# A helical minibinder against a bacterial MmcQ/YjbR-family protein

The binder covers a surface made of several strands and the loops and short helical stretch beside them, where aromatic side chains sit among charged ones. The target is a putative DNA-binding protein of the bacterial MmcQ/YjbR family, and the binder has 94 residues.

Target sequence: MSALDTLLAHALTYPEAWEDHPWGETVVKVRQKIFVFLGREAGEGCHVTVKLPRSGPFALDMPNVAATGYGLGRAGWVTAKFAAGEDVPLDLLRGWVKESYQAVAPKKLATLLGA

Starting binder: GEEEEEAEALRKFFRENDSEELRKMMETVGEESTLEQLLEFLRALKEKGFPEKIVEEFEKMFEEAEEDGDLSEAVAAFLILLQARAEAAASDDD

The two are predicted to dock like this:
């Protein structure tokens, strides 16, 4: 099971999460809002884009993480890119998906994640 | 289908325009942008050959999102999807 498949499955465990493929990009939404973007790169790599209002500064210190382009870094979006064969820190990324869900989802649904 | 047709139209747009100029243009808007700024941005994209059908769809989507209080999320999704298509188009050249 690929890292992307693992992250997708994880994202789909959140309340009212559902998968969509706008313009060939794999995303997971809560209601009509996207909280994670998952993509394969040419050359067998991949990328993950999430909104990290808390972990963003820490994430941006990592060499393969950058503020999401087109100015979205101002809103807390970061993109992590992994080359083919590169280790993917799945425990860390699952935590980032949770943070992104909490940032994007309606408050009452985010509360269901539990304290 | 329609998703494939839209993806191909976007691929053509990004191939026909200078990628650095487009990147700078895309960075002039964001989650903090007003509806008027976003509509002006879509018109600018249309002038550069962006698919008119997609422009019209996003004009409606942004107008509805503004009314519903969800404009910032609609903008974020739009720009992230465009960035993914721009990067896909650049990779095809390599």
């Amino acid at each position: 099971m690929s890292a992307l498949d693992t992250l997708l499955a994880h994202a789909l465990t959140y309340p009212e999460a559902w998968e969509d493929h706008p313009w060939g990009e794999t995303v997971v939404k809560v209601r009509q809002k996207i909280f994670v973007f998952l993509g394969r790169e040419a050359g067998e790599g991949c990328h993950v884009t999430v909104k990290l209002p808390r972990s963003g500064p820490f994430a941006l210190d990592m060499p393969n993480v950058a503020a999401t382009g087109y100015g979205l870094g101002r809103a807390g979006w970061v993109t992590a890119k992994f080359a083919a064969g590169e280790d993917v820190p799945l425990d860390l990324l699952r935590g980032w998906v949770k943070e992104s869900y909490q940032a994007v989802a309606p408050k009452k649904l985010a509360t269901l994640l539990g304290a | 289908g329609e998703e494939e047709e839209e993806a191909e139209a976007l691929r053509k747009f990004f191939r026909e325009n200078d990628s650095e100029e487009l990147r700078k243009m895309m960075e002039t808007v964001g989650e903090e942008s007003t509806l008027e700024q976003l509509l002006e941005f879509l018109r600018a994209l249309k002038e550069k050959g962006f698919p008119e059908k997609i422009v019209e769809e996003f004009e409606k989507m942004f107008e509805e999102a503004e009314e519903d209080g969800d404009l910032s999320e609609a903008v974020a999704a739009f720009l992230i999807l465009l960035q993914a298509r721009a990067e896909a188009a650049a990779s095809d050249d390599d």

In the starting model, binder helix 5 lies across target K33, I34, F37, L72 and W77. Helices 1, 4 and 5 gather around target W23, and helices 2 and 5 meet target Y70. All structures here are computed, and every change in binding is a model's estimate rather than a measurement. Each trial makes substitutions in the parent, the best binder so far, and is compared with it.

Trial 1. E27K reverses the charge of a helix 2 residue that rests against target Y70. Predicted affinity falls, and the parent stays. The model cannot place the variant with confidence, so there are no new contacts to read. One possibility is that a positive charge is unwelcome on a helix whose E31 and E32 pair with target K51 and R74.

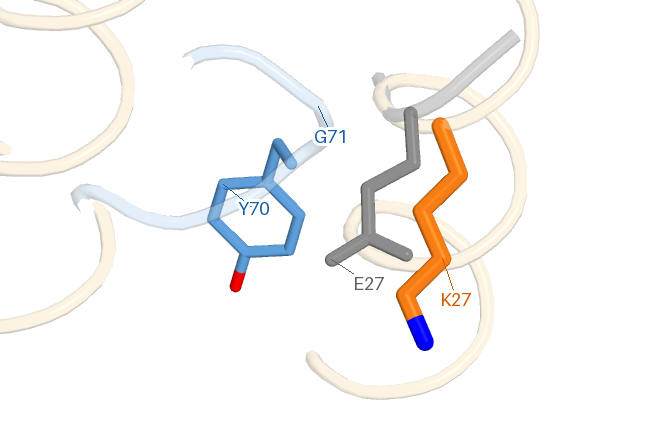
E27K beside target Y70 and G71, with the old side chain in gray, the new one in orange and target residues in blue. Only one of the repeated predictions is pictured each time, with dashes for its possible hydrogen bonds; only those that persist from model to model count as bonds in the text.

Trial 2. L79V, Q83A and S91D are made together. Binder L79 lies against target Y70 and L72, Q83 touches target G69 and Y70 and hydrogen-bonds to the G69 backbone, and S91 has no lasting contact. The variant ranks worse and is dropped. Its position on the target is uncertain. Shortening two side chains probably loosens the hold on the Y70 loop, though no single substitution can be blamed.

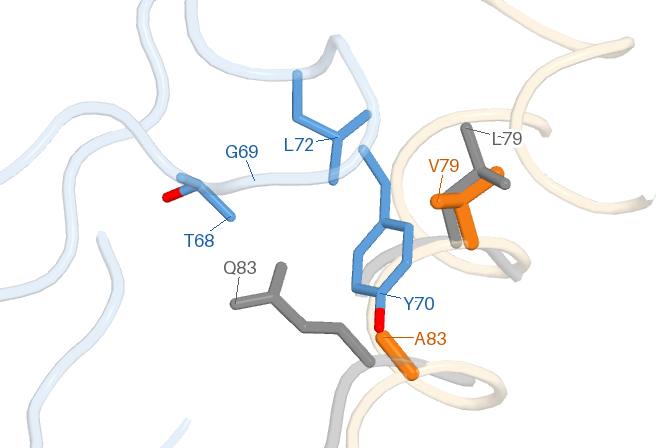
Q83A and L79V near target T68, G69, Y70 and L72.

Trial 3. L10E replaces a helix 1 leucine that touches target W23. The variant is expected to be a weaker binder and is set aside. Again no reliable binding arrangement emerges. A carboxylate is likely a poor substitute for a hydrophobic side chain against the indole ring.

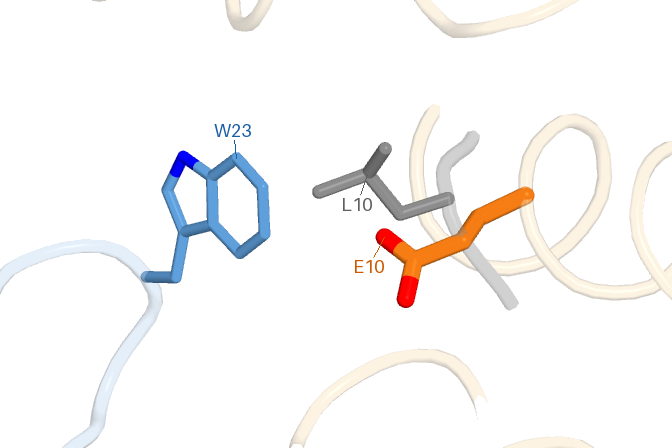
L10E next to target W23.

Trial 4. A84R puts a long, basic side chain on helix 5, where alanine touches only target E25. Predicted affinity is far higher, and this becomes the parent. The arginine lies along target E25 and H47 and hydrogen-bonds to target H47 and T49, while binder R85 gives up its bond to the target W23 backbone. The gain probably comes from reaching polar groups on the strands that alanine cannot, with a charge that suits the acidic surroundings.

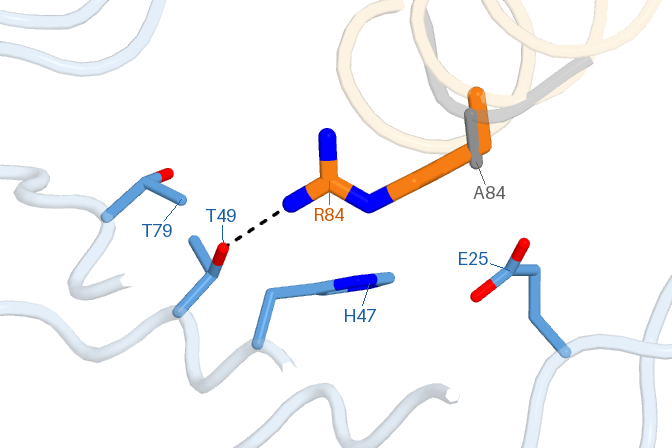
A84R among target E25, H47, T49 and T79.

Trial 5. Q83G removes the side chain that bonds to the target G69 backbone and sits against G69 and Y70. The substitution is predicted to be harmful and is not kept. Glycine only grazes target Y70, and binder L79 loses its contact with that ring too. Glutamine appears to secure this loop, and glycine may also weaken helix 5.

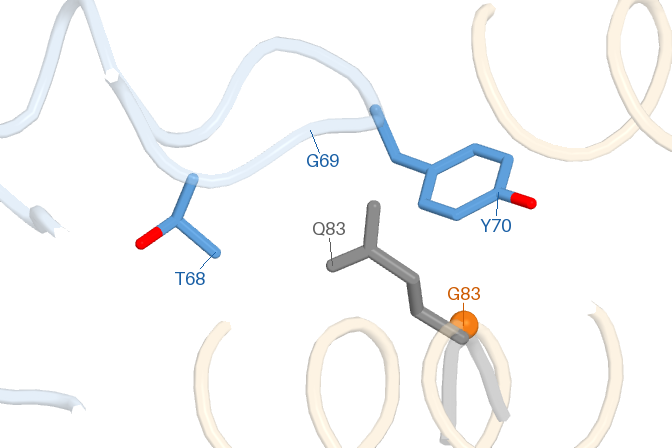
Q83G by target T68, G69 and Y70.

Trial 6. E3Q, E27R and E73D are combined. Binder E3 brushes target H21, P22 and W23, E27 rests on target Y70, and E73 lies against target K33. The variant ranks worse, leaving the parent in place. Q3 and R27 make no consistent contact, while D73 forms salt bridges with target K33 and K51. Hydrogen bonds disappear from binder E6 to target W23, binder E31 to target W77, and binder Q83 to target G69. These losses may outweigh the new ion pairs.

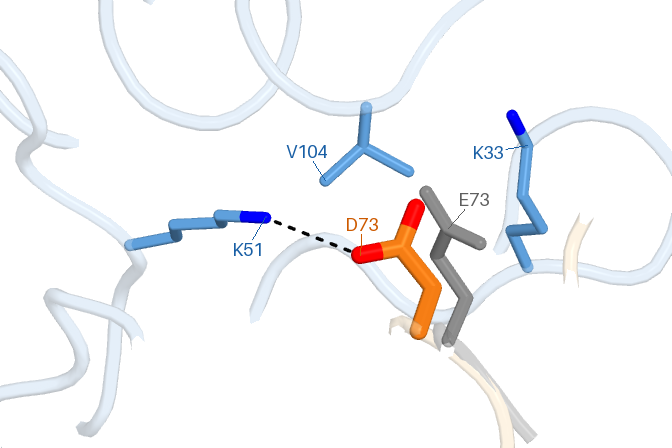
E73D with target K33, K51 and V104.

Trial 7. E73D alone shortens the acidic side chain lying against target K33. Predicted affinity is lower, so glutamate stays. Aspartate again pairs with target K33 and K51, and the bonds from binder E6 and E31 again vanish, this time along with the contact between binder L79 and target Y70. The shorter side chain may have to shift the binder to reach the lysines, at a cost elsewhere.

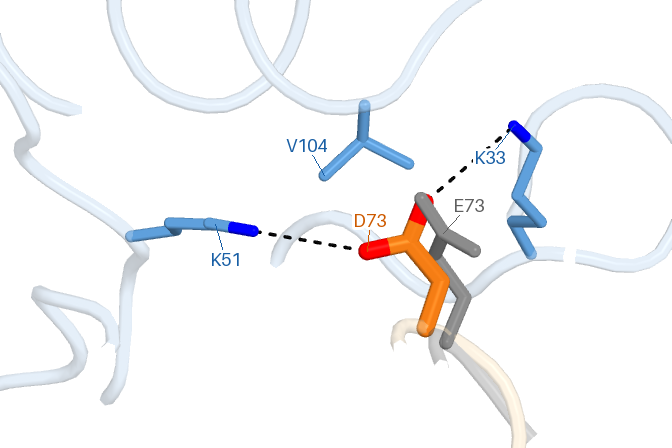
E73D as a single substitution, near target K33, K51 and V104.

Trial 8. I54F, R85K and A88E are tried together. Binder I54 touches target W23, R85 contacts W23 and forms a salt bridge with target E25, and A88 has no regular partner. The variant is expected to be a much weaker binder and is discarded. F54 still touches target W23, now joined by binder F50, and K85 keeps the salt bridge and bonds to the W23 backbone. However, E88 lands near the like charge of target E25, and binder E6 loses its bond to W23. Repulsion is a plausible cause, as is crowding by the phenylalanine.

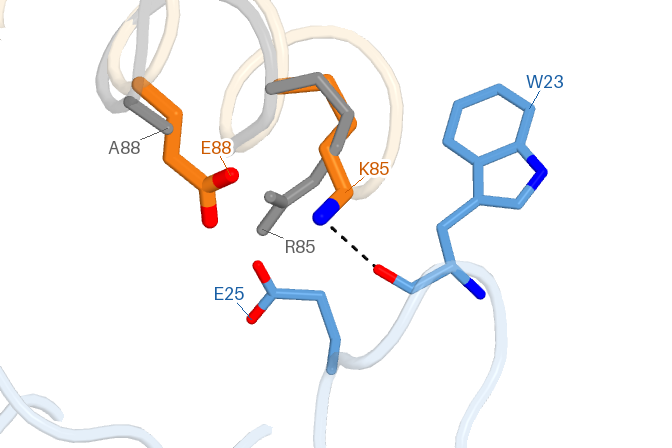
R85K and A88E beside target W23 and E25.

Trial 9. L10P, E73M and R85V replace residues that contact, respectively, target W23, target K33, and both W23 and E25. Predicted affinity falls sharply, and the parent stands. P10 hardly reaches W23, M73 touches target K33 and V104, and V85 keeps only the W23 contact. Binder E6 loses its hydrogen bond, and binder R23 and E27 leave target Y70. Proline likely disrupts helix 1, but the other substitutions may share the blame.

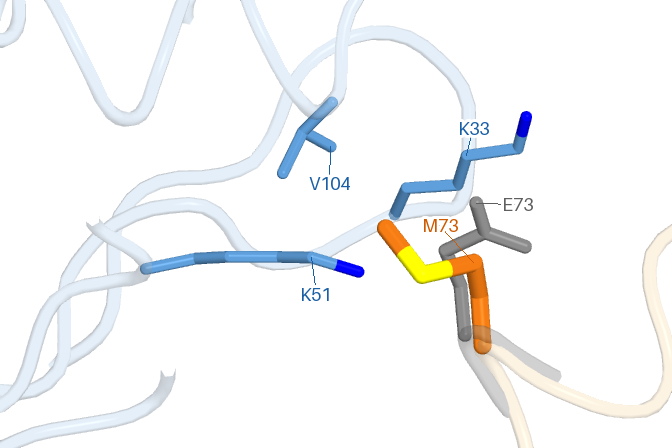
E73M near target K33, K51 and V104.

Trial 10. L10I, E16K and R85Q come next. Binder L10 touches target W23, E16 has no stable contact, and R85 contacts W23 and pairs with target E25. The variant ranks better, and all three are carried forward. I10 stays against W23, K16 remains out of contact, and Q85 gives up the salt bridge but hydrogen-bonds to the W23 backbone. A neutral donor may suit this spot beside binder R84, although the credit cannot be divided.

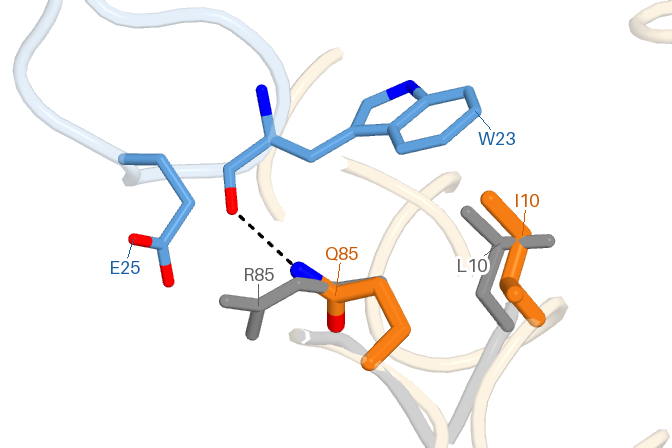
R85Q and L10I around target W23 and E25.

Trial 11. E3Q, K46R and A77S are introduced together. In this parent, binder E3 bonds to the target W23 backbone, K46 has no persistent contact, and A77 touches target I34. Predicted affinity is much lower, and the set is dropped. Q3 and S77 keep the same contacts and R46 gains none, so the contacts do not explain the result.

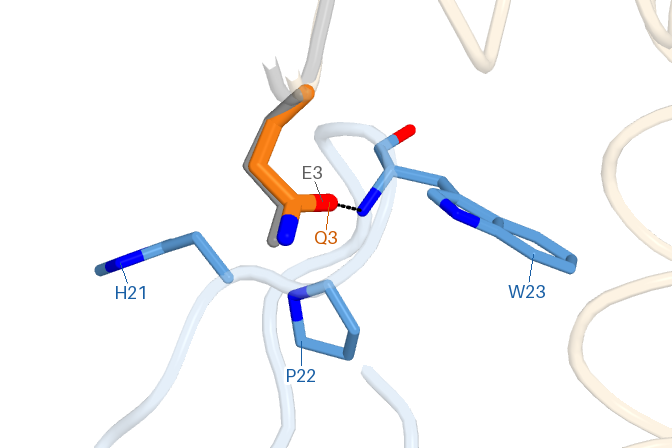
E3Q beside target H21, P22 and W23.

Trial 12. E3T, E31W and L81M alter three contact points. Binder E3 bonds to the target W23 backbone, and E31 pairs with target K51, touches A75 and bonds to W77. Binder L81 sits among target P22, W23, E25 and F37. The variant ranks far worse and is not retained. T3 and W31 make only packing contacts, the former with target P22 and W23 and the latter with target L72 and A75, while M81 no longer reaches E25 or F37. Despite small gains along helix 5, binder E6 loses its bond and binder R23 and E27 leave target Y70. The bulky tryptophan may displace helix 2, and methionine may fill the leucine's site less well.

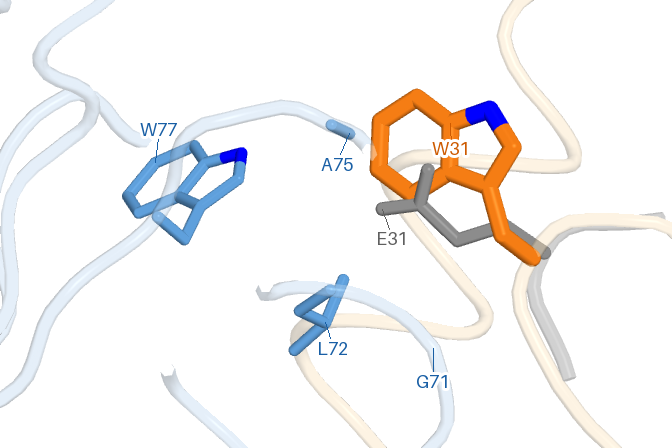
E31W near target G71, L72, A75 and W77, with the old binder laid onto the new pose.

Trial 13. A7G removes a helix 1 methyl group that touches target W23. The substitution is predicted to be very harmful, so alanine stays. Glycine scarcely meets the ring, binder E3 and E6 lose their bonds to W23, and E3 moves near the like charge of target D20. Binder R23 also leaves target Y70, and a new bond from binder Q85 to target E25 does not compensate. Alanine probably both stiffens the helix and seats it against the tryptophan.

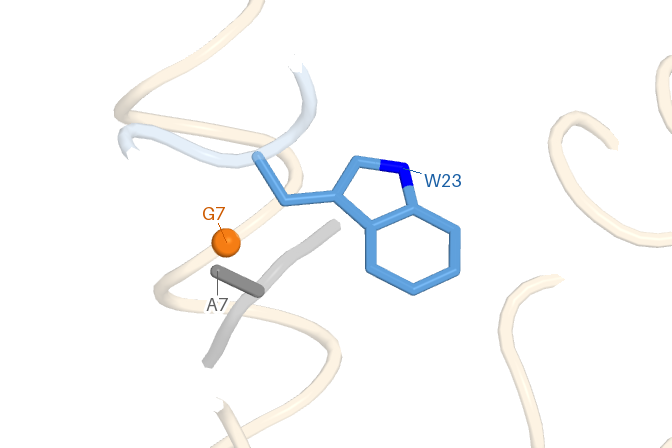
A7G next to target W23.

Trial 14. E3Q, E32S and A88K are combined. Binder E3 bonds to the target W23 backbone, while E32 and A88 have no steady partners in this parent. Predicted affinity rises, and the variant becomes the parent. Q3 keeps the bond and also lies against W23, S32 stays free, and K88 forms a salt bridge with target E25. Binder E31 trades its earlier contacts for target G71 and R74, and binder E73 takes over the pairing with target K51. The contrast with A88E suggests that position 88 prefers a positive charge, though neither substitution is tested alone.

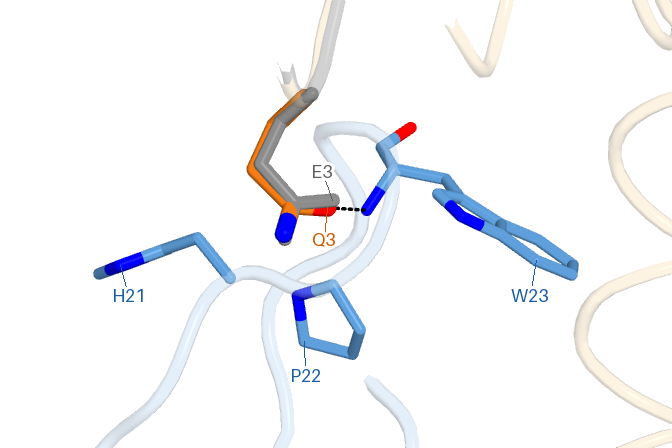
E3Q with target H21, P22 and W23.

Trial 15. M26L, F58I and A86I exchange hydrophobic residues. Binder M26 lies against target Y70, F58 touches target W23, and A86 just grazes Y70. The variant is expected to be a weaker binder and is left behind. Each new residue keeps the old contact, but binder R23 leaves Y70. Binder E31 returns from target G71 and R74 to A75 and W77, and binder Q85 gains a bond to target E25. The branched side chains may fit less closely, but the contacts give no clear cause.

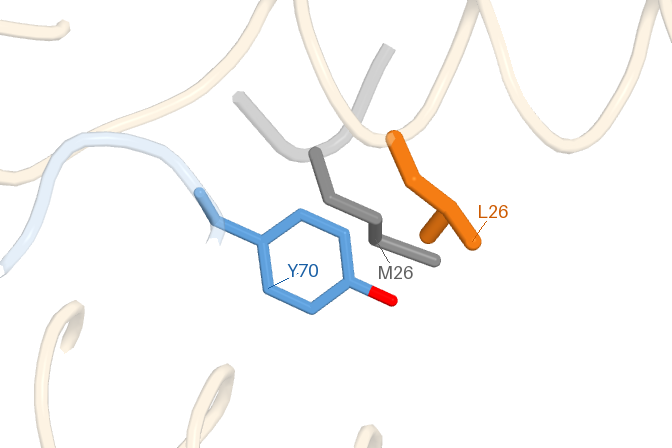
M26L against target Y70.

Trial 16. A77S adds a hydroxyl where binder alanine touches target I34. The substitution is predicted to be harmless but no real help, and alanine is kept. Serine preserves the contact, probably because it is nearly as small, while binder R84 loses a bond to the target R40 backbone. This suggests that A77S alone does not account for trial 11. Since E3Q is in the present parent, suspicion falls on K46R or on the combination.

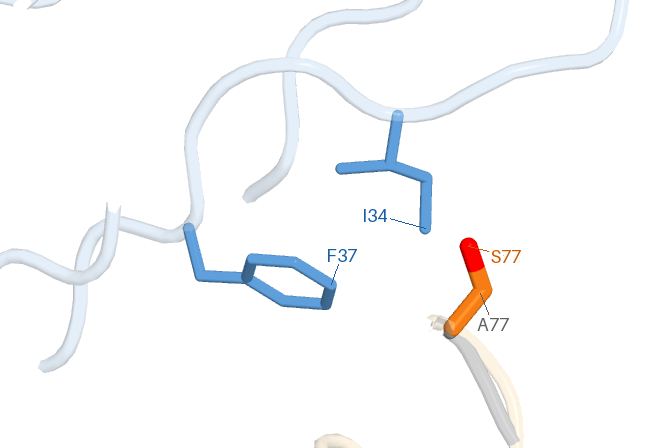
A77S beside target I34 and F37.

The best design comes from trial 14 and carries E3Q, L10I, E16K, E32S, A84R, R85Q and A88K. Its predicted affinity is far higher than that of the starting binder, and its interface is modelled with confidence.

Final binder: GEQEEEAEAIRKFFRKNDSEELRKMMETVGESSTLEQLLEFLRALKEKGFPEKIVEEFEKMFEEAEEDGDLSEAVAAFLILLQRQAEKAASDDD

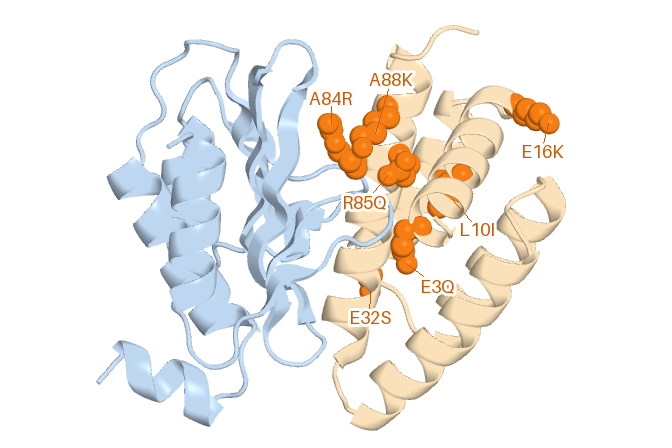
The final complex, with the target in pale blue, the binder in pale orange and side chains that differ from the start as orange spheres.

The predictions favor a binder that encloses target W23 in hydrophobic side chains, here A7, I10, I54, F58, F78, L81 and L82, with hydrogen bonds from Q3, E6 and Q85 at the rim. In the middle, binder A76, A77, L79 and I80 cover target I34, F37, L72 and W77, and position 77 accepts either alanine or serine. Target Y70 is held by binder R23, M26, E27 and L79, with glutamine favored at 83 to bond to the adjacent backbone.

The clearest single gain is arginine at binder position 84, which in the final model reaches target E25, R40, E41 and H47. Lysine at 88 plausibly adds to this pairing with acidic residues. At the other end of helix 5, binder D70 and a full-length glutamate at 73 suit target K33 and K51. The predictions argue against glycine at binder positions 7 and 83, glutamate at 10, lysine at 27 and aspartate at 73. Proline at 10, tryptophan at 31 and glutamate at 88 also look best avoided, though each is seen only alongside other substitutions.